# Interface edits in a minibinder against a plant O-fucosyltransferase family protein

The target was a protein annotated as an O-fucosyltransferase family member, from the 50 kb inversion clade of legumes; the sequence may represent a single domain. Its binding site combined helices and loops, with aromatic and aliphatic side chains set among charged ones.

Target sequence: MIKTVMRHSGILYGLNSCIAPNINLLREEGVPESHIVQFVEYYPRSLKASPERFKETVEEVKKLEFNPLKKRFVVAIHVKRCISGSTWERKEGIYRRWGWTDDDFQAAFRLHPFCMSMADSKIEAVMEFLVNKLGFESAVIAQHPVLLTLSLEKRIIPRGSVVLALLSKGLVENLNLSPIFKTVEKVFLDKFVYCHEKKEADELLKLYQAKLALAG

Starting 63-residue minibinder: SARARFLARLKGLLSDEDYEQVESIVKGNENDPDLDDQIAAVESGSDEDAKRLAAKILAMVGQ

The two are predicted to dock like this:
Amino acid sequence: MIKTVMRHSGILYGLNSCIAPNINLLREEGVPESHIVQFVEYYPRSLKASPERFKETVEEVKKLEFNPLKKRFVVAIHVKRCISGSTWERKEGIYRRWGWTDDDFQAAFRLHPFCMSMADSKIEAVMEFLVNKLGFESAVIAQHPVLLTLSLEKRIIPRGSVVLALLSKGLVENLNLSPIFKTVEKVFLDKFVYCHEKKEADELLKLYQAKLALAG
Amino acid sequence: SARARFLARLKGLLSDEDYEQVESIVKGNENDPDLDDQIAAVESGSDEDAKRLAAKILAMVGQ
Repeated sequence: MIKTVMRHSGILYGLNSCIAPNINLLREEGVPESHIVQFVEYYPRSLKASPERFKETVEEVKKLEFNPLKKRFVVAIHVKRCISGSTWERKEGIYRRWGWTDDDFQAAFRLHPFCMSMADSKIEAVMEFLVNKLGFESAVIAQHPVLLTLSLEKRIIPRGSVVLALLSKGLVENLNLSPIFKTVEKVFLDKFVYCHEKKEADELLKLYQAKLALAG
Repeated sequence: SARARFLARLKGLLSDEDYEQVESIVKGNENDPDLDDQIAAVESGSDEDAKRLAAKILAMVGQ
């Protein structure tokens, strides 16, 4: 692990004048050494920022109330370093058009910082399906931002299409995002497909499989 | 693209569930030059190097 990071990044511990101060800042903030090692391994470019710019990013993440003891603290720093202020504002604008308040946005970023790294078209497509086809409120989606990183073609659309069929037939009343999208396939099928009468279950399974086949 | 070649290489090396998640992150994540550097670095490496990078991607996205 350490050798691979040292070879591929072209950066050795202590050789770059920006890296050592930035690592020391993370230590001063209480970030566990194991998370610092992972940060060096996965996100070495984020450590190359000037100490002033890196400190600004760390202060922004602290203002958003991330816990320094959690891995998400360093992930949030990385995401903030990856995207420009104008790109951040553009992503914010997309989510706000879908109805997220500032509180929704902050909650989503705290739960899953990579929601800000997804392509605009991916964000739009996932939100369009969940909100306009399935009828979820956008504020509820802000509490499950991992959905924005799931496969649209292989997860969101196939499972969502089964749920849409169930809704149209009056076979479900209350939908929760987690049982639909965050479970392994067997659990999803048992709960939403195989629990129905055989004729209905066969139709739902064919729908599911057809949507998966379109994904390739 | 290097991302497309990386994903094509991983097809068949991972469980379907792991591949689905890696594919979604790699295709959807437009703003991560560290990811692109790592994908480029494993292009000339072994299948085990590619699988190791996939595991890192899953670990950092997972909670």

All structures and effects on binding described here were computed, not measured.

In the starting model, binder helix 2 lay against target Thr149 to Arg155, the following loop passed target Ser117 to Ala119, and helices 3 and 4 met target Glu41 to Arg45. Each variant was built from and compared with the reference, the best design up to that point. Edits were carried forward only where stated.

## The central loop and helix 3

N31L, in the binder loop, was predicted to leave binding about the same. Asparagine and leucine both only grazed target Cys82, Ile83, Thr87, Lys91 and Ser117, with leucine also brushing Met116, so the hydrophobic replacement probably buried little surface. Binder Glu30 lost its backbone hydrogen bond to target Ser117.

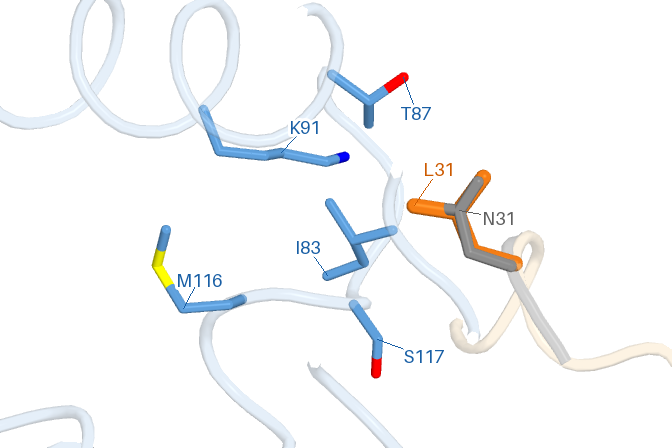
N31L near target Ile83, Thr87, Lys91 and Ser117, with the old side chain in gray, the new in orange and target residues in blue. In every panel, a dashed line is a polar contact in that particular model; the text goes by what most predictions agree on, which may be fewer bonds.

D32Y, at the next loop position, gave a comparable predicted binder. Asp32 had hydrogen-bonded to target His78, whereas tyrosine rested against target Tyr43, His78 and Phe114. Binder Asn29 and Gln38 gained hydrogen bonds, while binder Asp34 lost its packing against target His78. These gains and losses may have balanced.

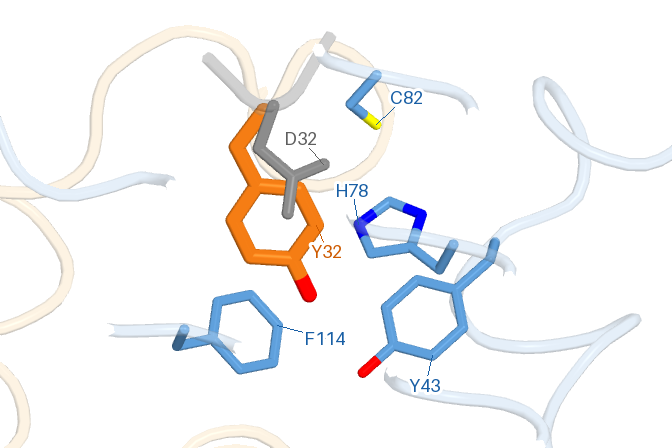
D32Y with target Tyr43, His78, Cys82 and Phe114.

D37K, in helix 3, was predicted to weaken binding severely. Asp37 had formed a salt bridge with target Arg45, and the lysine variant could not be placed reliably on the target. Replacing an attractive charge pair with two positive charges was the likely cause, although no dependable structure showed this.

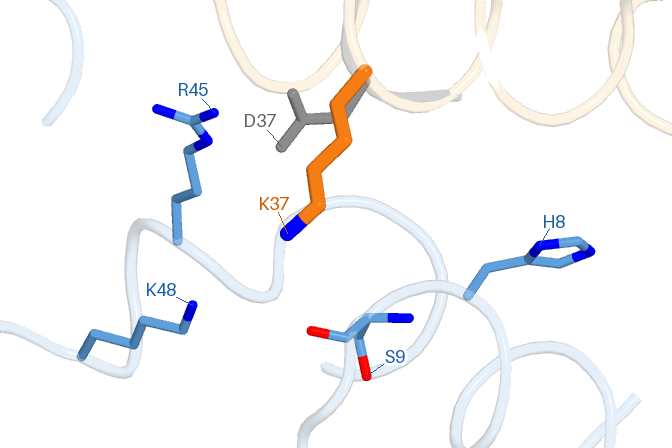
D37K superimposed on the earlier design's pose, with target His8, Ser9, Arg45 and Lys48.

D34Q, one turn earlier in that helix, was expected to hurt binding. Like aspartate, glutamine lay against target Tyr43, Arg45 and His78 and hydrogen-bonded to the Arg45 backbone; it also added a hydrogen bond to target Ser46. The contacts alone did not explain the decline, but a short, negative side chain may better suit the surroundings of Arg45.

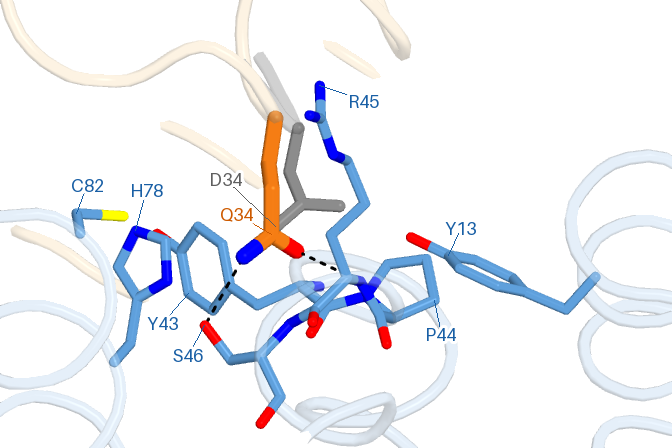
D34Q among target Tyr43, Arg45, Ser46 and His78.

## Helix 2 and the adjoining loop

I25L, in helix 2, was predicted to strengthen binding and was carried into the reference. Both isomers made contact with target Thr149, so no new interaction accounted for the gain. Leucine branches farther from the backbone and generally suits helices better, which may have helped.

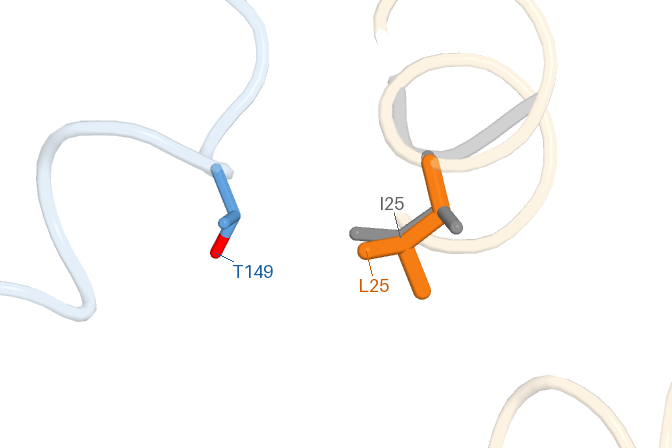
I25L beside target Thr149.

The loop variant N29V was predicted to bind much more tightly and became the reference, retaining I25L. Valine, like asparagine, made only glancing contact with target Phe114, Ser117 and Met118. Elsewhere, binder Asp32 gained packing against target Cys82, and binder Ala59 lost a backbone hydrogen bond to target Lys71. A nonpolar residue plausibly suited the neighboring phenylalanine and methionine better than an amide, though the contacts did not explain the size of the effect.

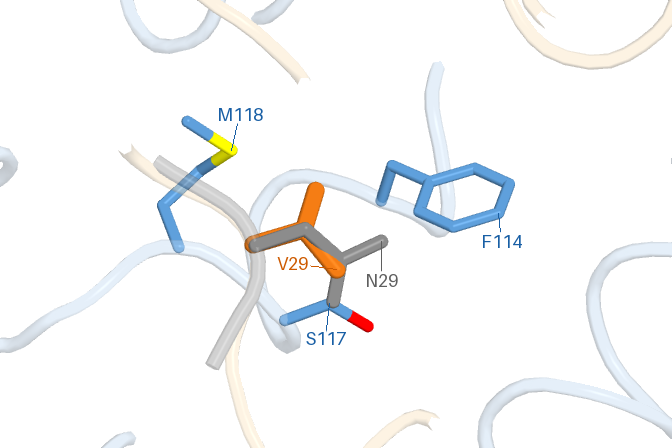
N29V with target Phe114, Ser117 and Met118.

## The helical scaffold behind the interface

L7V, in helix 1, had no appreciable predicted effect on binding. Neither residue touched the target consistently, and the binder apparently tolerated the smaller side chain.

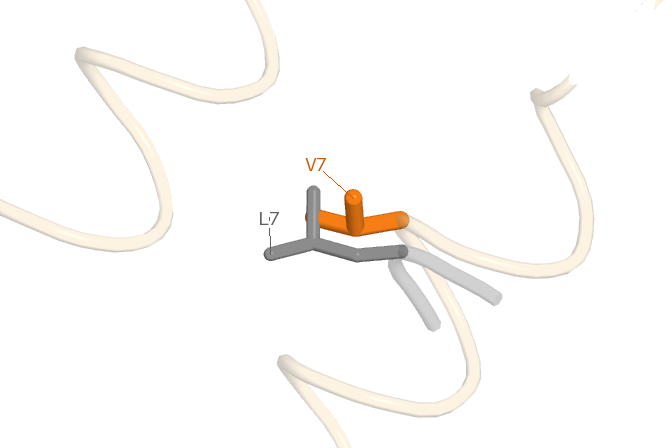
L7V in the binder, with no target residue close enough to be drawn.

V42A+L53A, in helices 3 and 4, produced a better predicted binder, and both edits joined the reference. Neither position had a persistent target contact before or after, yet the interface shifted. Binder Val29 settled against target Phe114, binder Ala59 met target Tyr42, and binder Met60 gained a backbone hydrogen bond to target Tyr43. In exchange, binder Glu17, Leu25 and Gln38 lost interactions with target Arg155, Thr149 and Tyr42, respectively. Smaller side chains may have let the helices reseat against the aromatic residues, but neither edit could be credited separately.

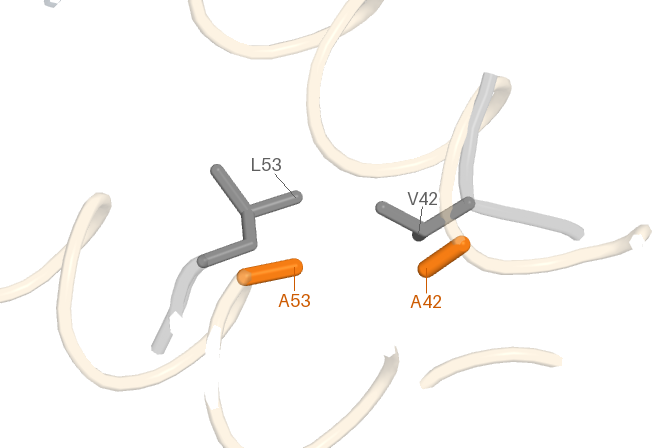
V42A+L53A in the binder, with no target residue within drawing range.

## The central loop and its flanking helices

G28Y+D32Y, at the end of helix 2 and in the loop, was predicted to weaken binding. Tyr28 kept glycine's backbone hydrogen bond with target Ala119, and added packing against target Lys122 and a hydrogen bond to target Glu153. Tyr32 kept aspartate's contacts with target His78 and Cys82 and added packing against His78 and Phe114, while binder Val29 lost its own contact with Phe114. That loss may have outweighed the additions. D32Y alone had been neutral, but in an earlier reference, so the responsible edit remained uncertain.

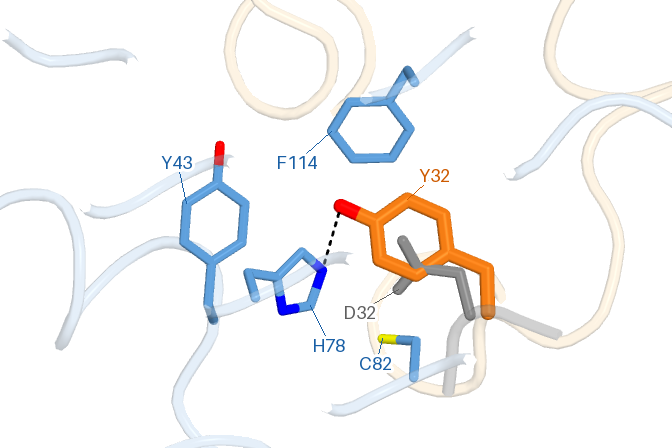
The D32Y edit of G28Y+D32Y, with target Tyr43, His78, Cys82 and Phe114.

With P33Q, at the start of helix 3, predicted binding was essentially unchanged. Glutamine leaned against target Arg45 as proline had, suggesting that this contact did not require a rigid ring.

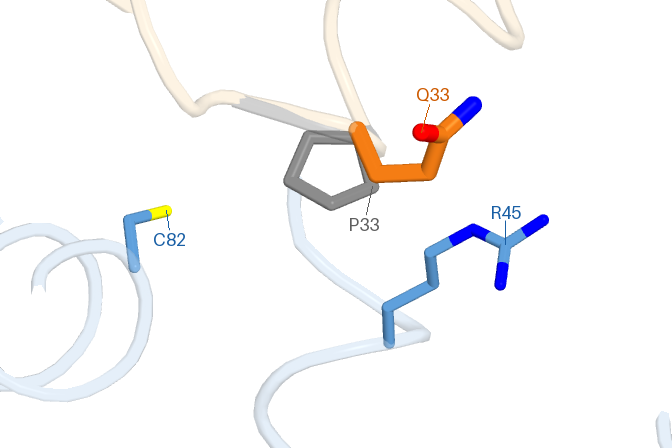
P33Q beside target Arg45 and Cys82.

Q21K, in helix 2, was expected neither to help nor to hurt. Gln21 had skimmed target Thr149, Leu150 and Ser151, whereas lysine made no lasting contact; binder Leu25 regained its packing against Thr149. Position 21 appeared to be peripheral.

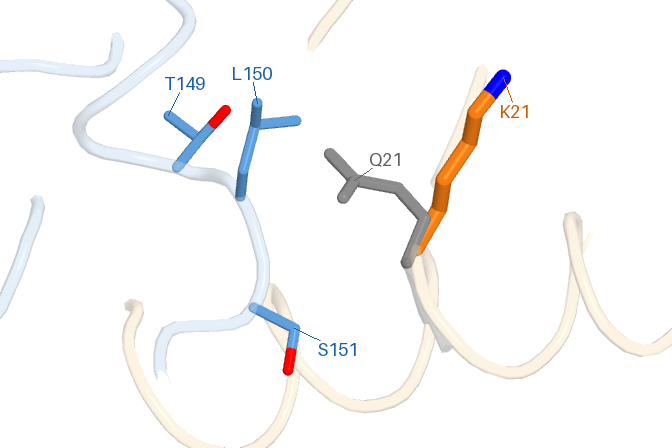
Q21K near target Thr149, Leu150 and Ser151.

S24T+D34L, in helices 2 and 3, was a far poorer predicted binder, and its bound arrangement could not be modelled with confidence. Binder Ser24 had hydrogen-bonded to target Lys122 and to the backbone of target Thr149, Leu150 and Ser151, a network that threonine's extra methyl group might crowd. Leucine at binder position 34 removed both the charge near target Arg45 and any side-chain capacity to hydrogen-bond to its backbone. A penalty there would agree with D34Q, but either edit or both could have been responsible.

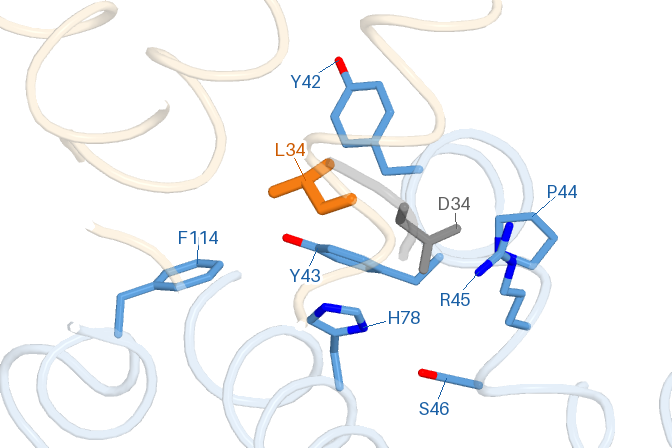
The D34L edit of S24T+D34L, with target Tyr43, Arg45, Ser46 and His78.

## The surface around target Glu41

The helix 4 variant K56E was predicted to bind more weakly. Lys56 had lain against target Glu41 and formed a salt bridge with it. Glutamate made contact with target Tyr42 but brought a negative charge close to Glu41, so attraction probably gave way to repulsion.

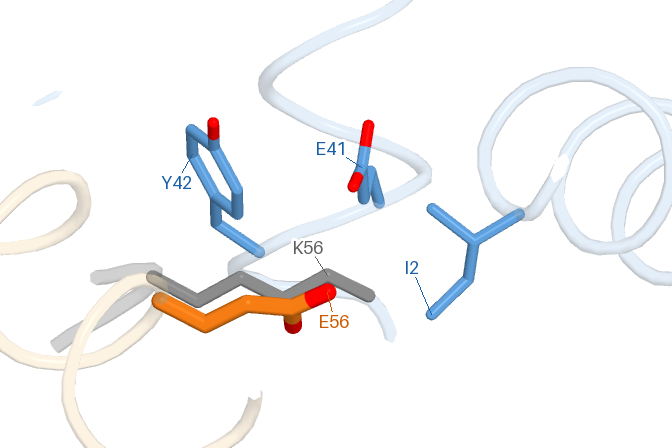
K56E with target Ile2, Glu41 and Tyr42.

Q38E, in helix 3, left predicted binding much as it was. Gln38 had only brushed target Glu41, and glutamate had no regular partner, which may explain why a negative charge was tolerated here. Binder Lys56 exchanged its salt bridge for a hydrogen bond to the Glu41 backbone, while binder Gln21 and Asp34 gained contacts with target Thr149 and Pro44, respectively.

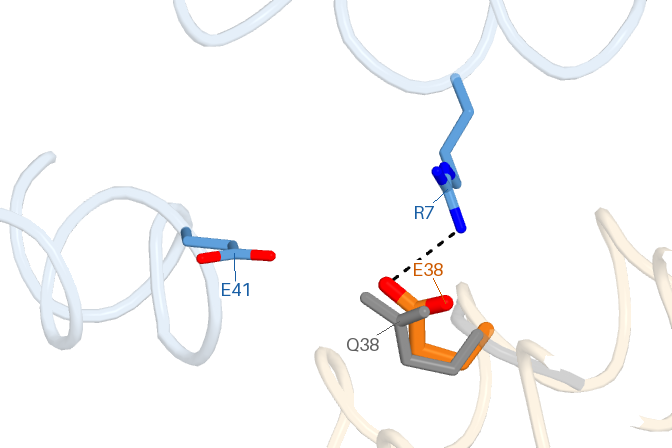
Q38E near target Arg7 and Glu41.

## Along helix 2 and into the loop

G28F+V29M, where helix 2 joins the loop, was predicted to bind about as tightly as the reference. Phe28 preserved the backbone hydrogen bond with target Ala119 and added packing against target Lys122, while Met29 covered target Phe114 and Met118 as valine had. Binder Ser24 lost its hydrogen bond to target Ser151, and binder Lys56 traded its salt bridge for contact with target Tyr42. The larger pair seemed to fit without net benefit, although opposing effects could not be excluded.

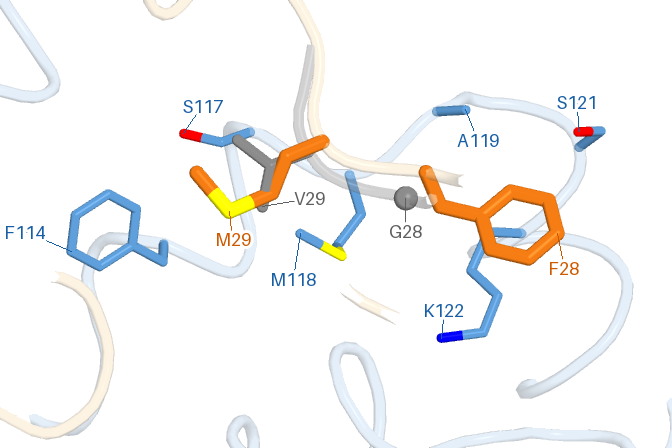
G28F+V29M with target Phe114, Met118, Ala119 and Lys122.

E17Q, early in helix 2, made little difference to predicted binding. Glu17 had rested against target Val184, which glutamine touched only lightly. The reference already lacked a salt bridge from this position to target Arg155, so the charge was probably contributing little.

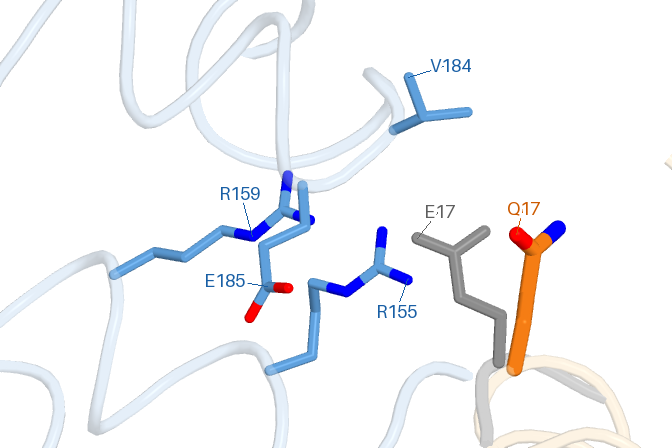
E17Q near target Arg155, Arg159, Val184 and Glu185.

D32N, in the loop, yielded a similar predicted binder. Asparagine retained the hydrogen bond to target His78 but lost the packing against target Cys82. Together with the single D32Y variant, this suggested that position 32 did not need a negative charge.

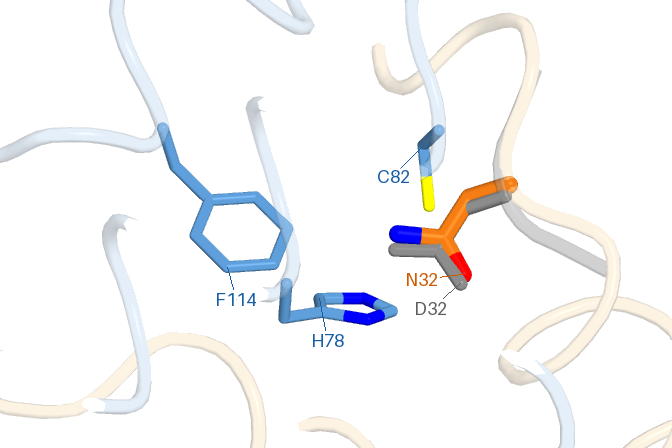
D32N with target His78, Cys82 and Phe114.

## The interface as a whole

The best design carried I25L+N29V+V42A+L53A. It was predicted to bind much more tightly than the starting design, and its interface was modelled with confidence.

Final sequence: SARARFLARLKGLLSDEDYEQVESLVKGVENDPDLDDQIAAAESGSDEDAKRAAAKILAMVGQ

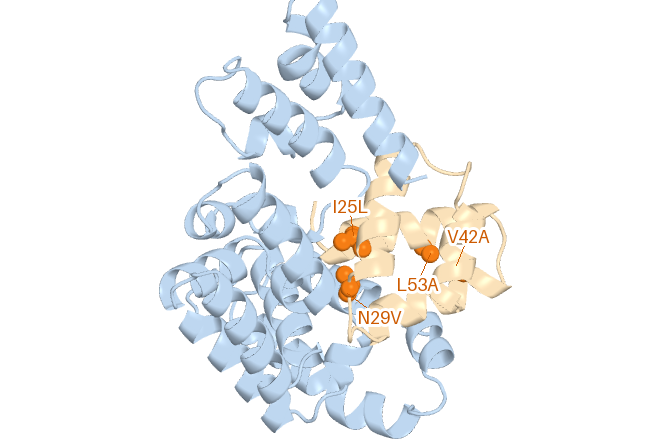
The final complex, with the target in pale blue, the binder in pale orange and side chains that differ from the start as orange spheres.

The predictions favored short acidic residues at binder positions 34 and 37, beside target Arg45, and lysine over glutamate at position 56, opposite target Glu41. On helix 2, the best model kept the small hydroxyl side chain of Ser24 against the target backbone at Thr149 to Ser151. Binder Glu20 and Glu23 formed salt bridges with target Arg155 and Lys154, respectively, although neither was varied.

Among nonpolar residues, the predictions favored leucine at binder position 25, valine at 29 beside target Phe114 and Met118, and alanines together at 42 and 53 behind the interface. Binder Ala59, Met60 and Val61, also unvaried, covered target Tyr42, Tyr43 and Phe114. Binder positions 7, 17, 21, 31, 32, 33 and 38 tolerated the single edits tried.

The changes to avoid, according to the predictions, were charge reversal at 37 or 56, glutamine at 34, and the pairs S24T+D34L and G28Y+D32Y. Extra contacts from larger side chains did not by themselves improve predicted binding; the favored design combined matched charges with compact hydrophobic packing.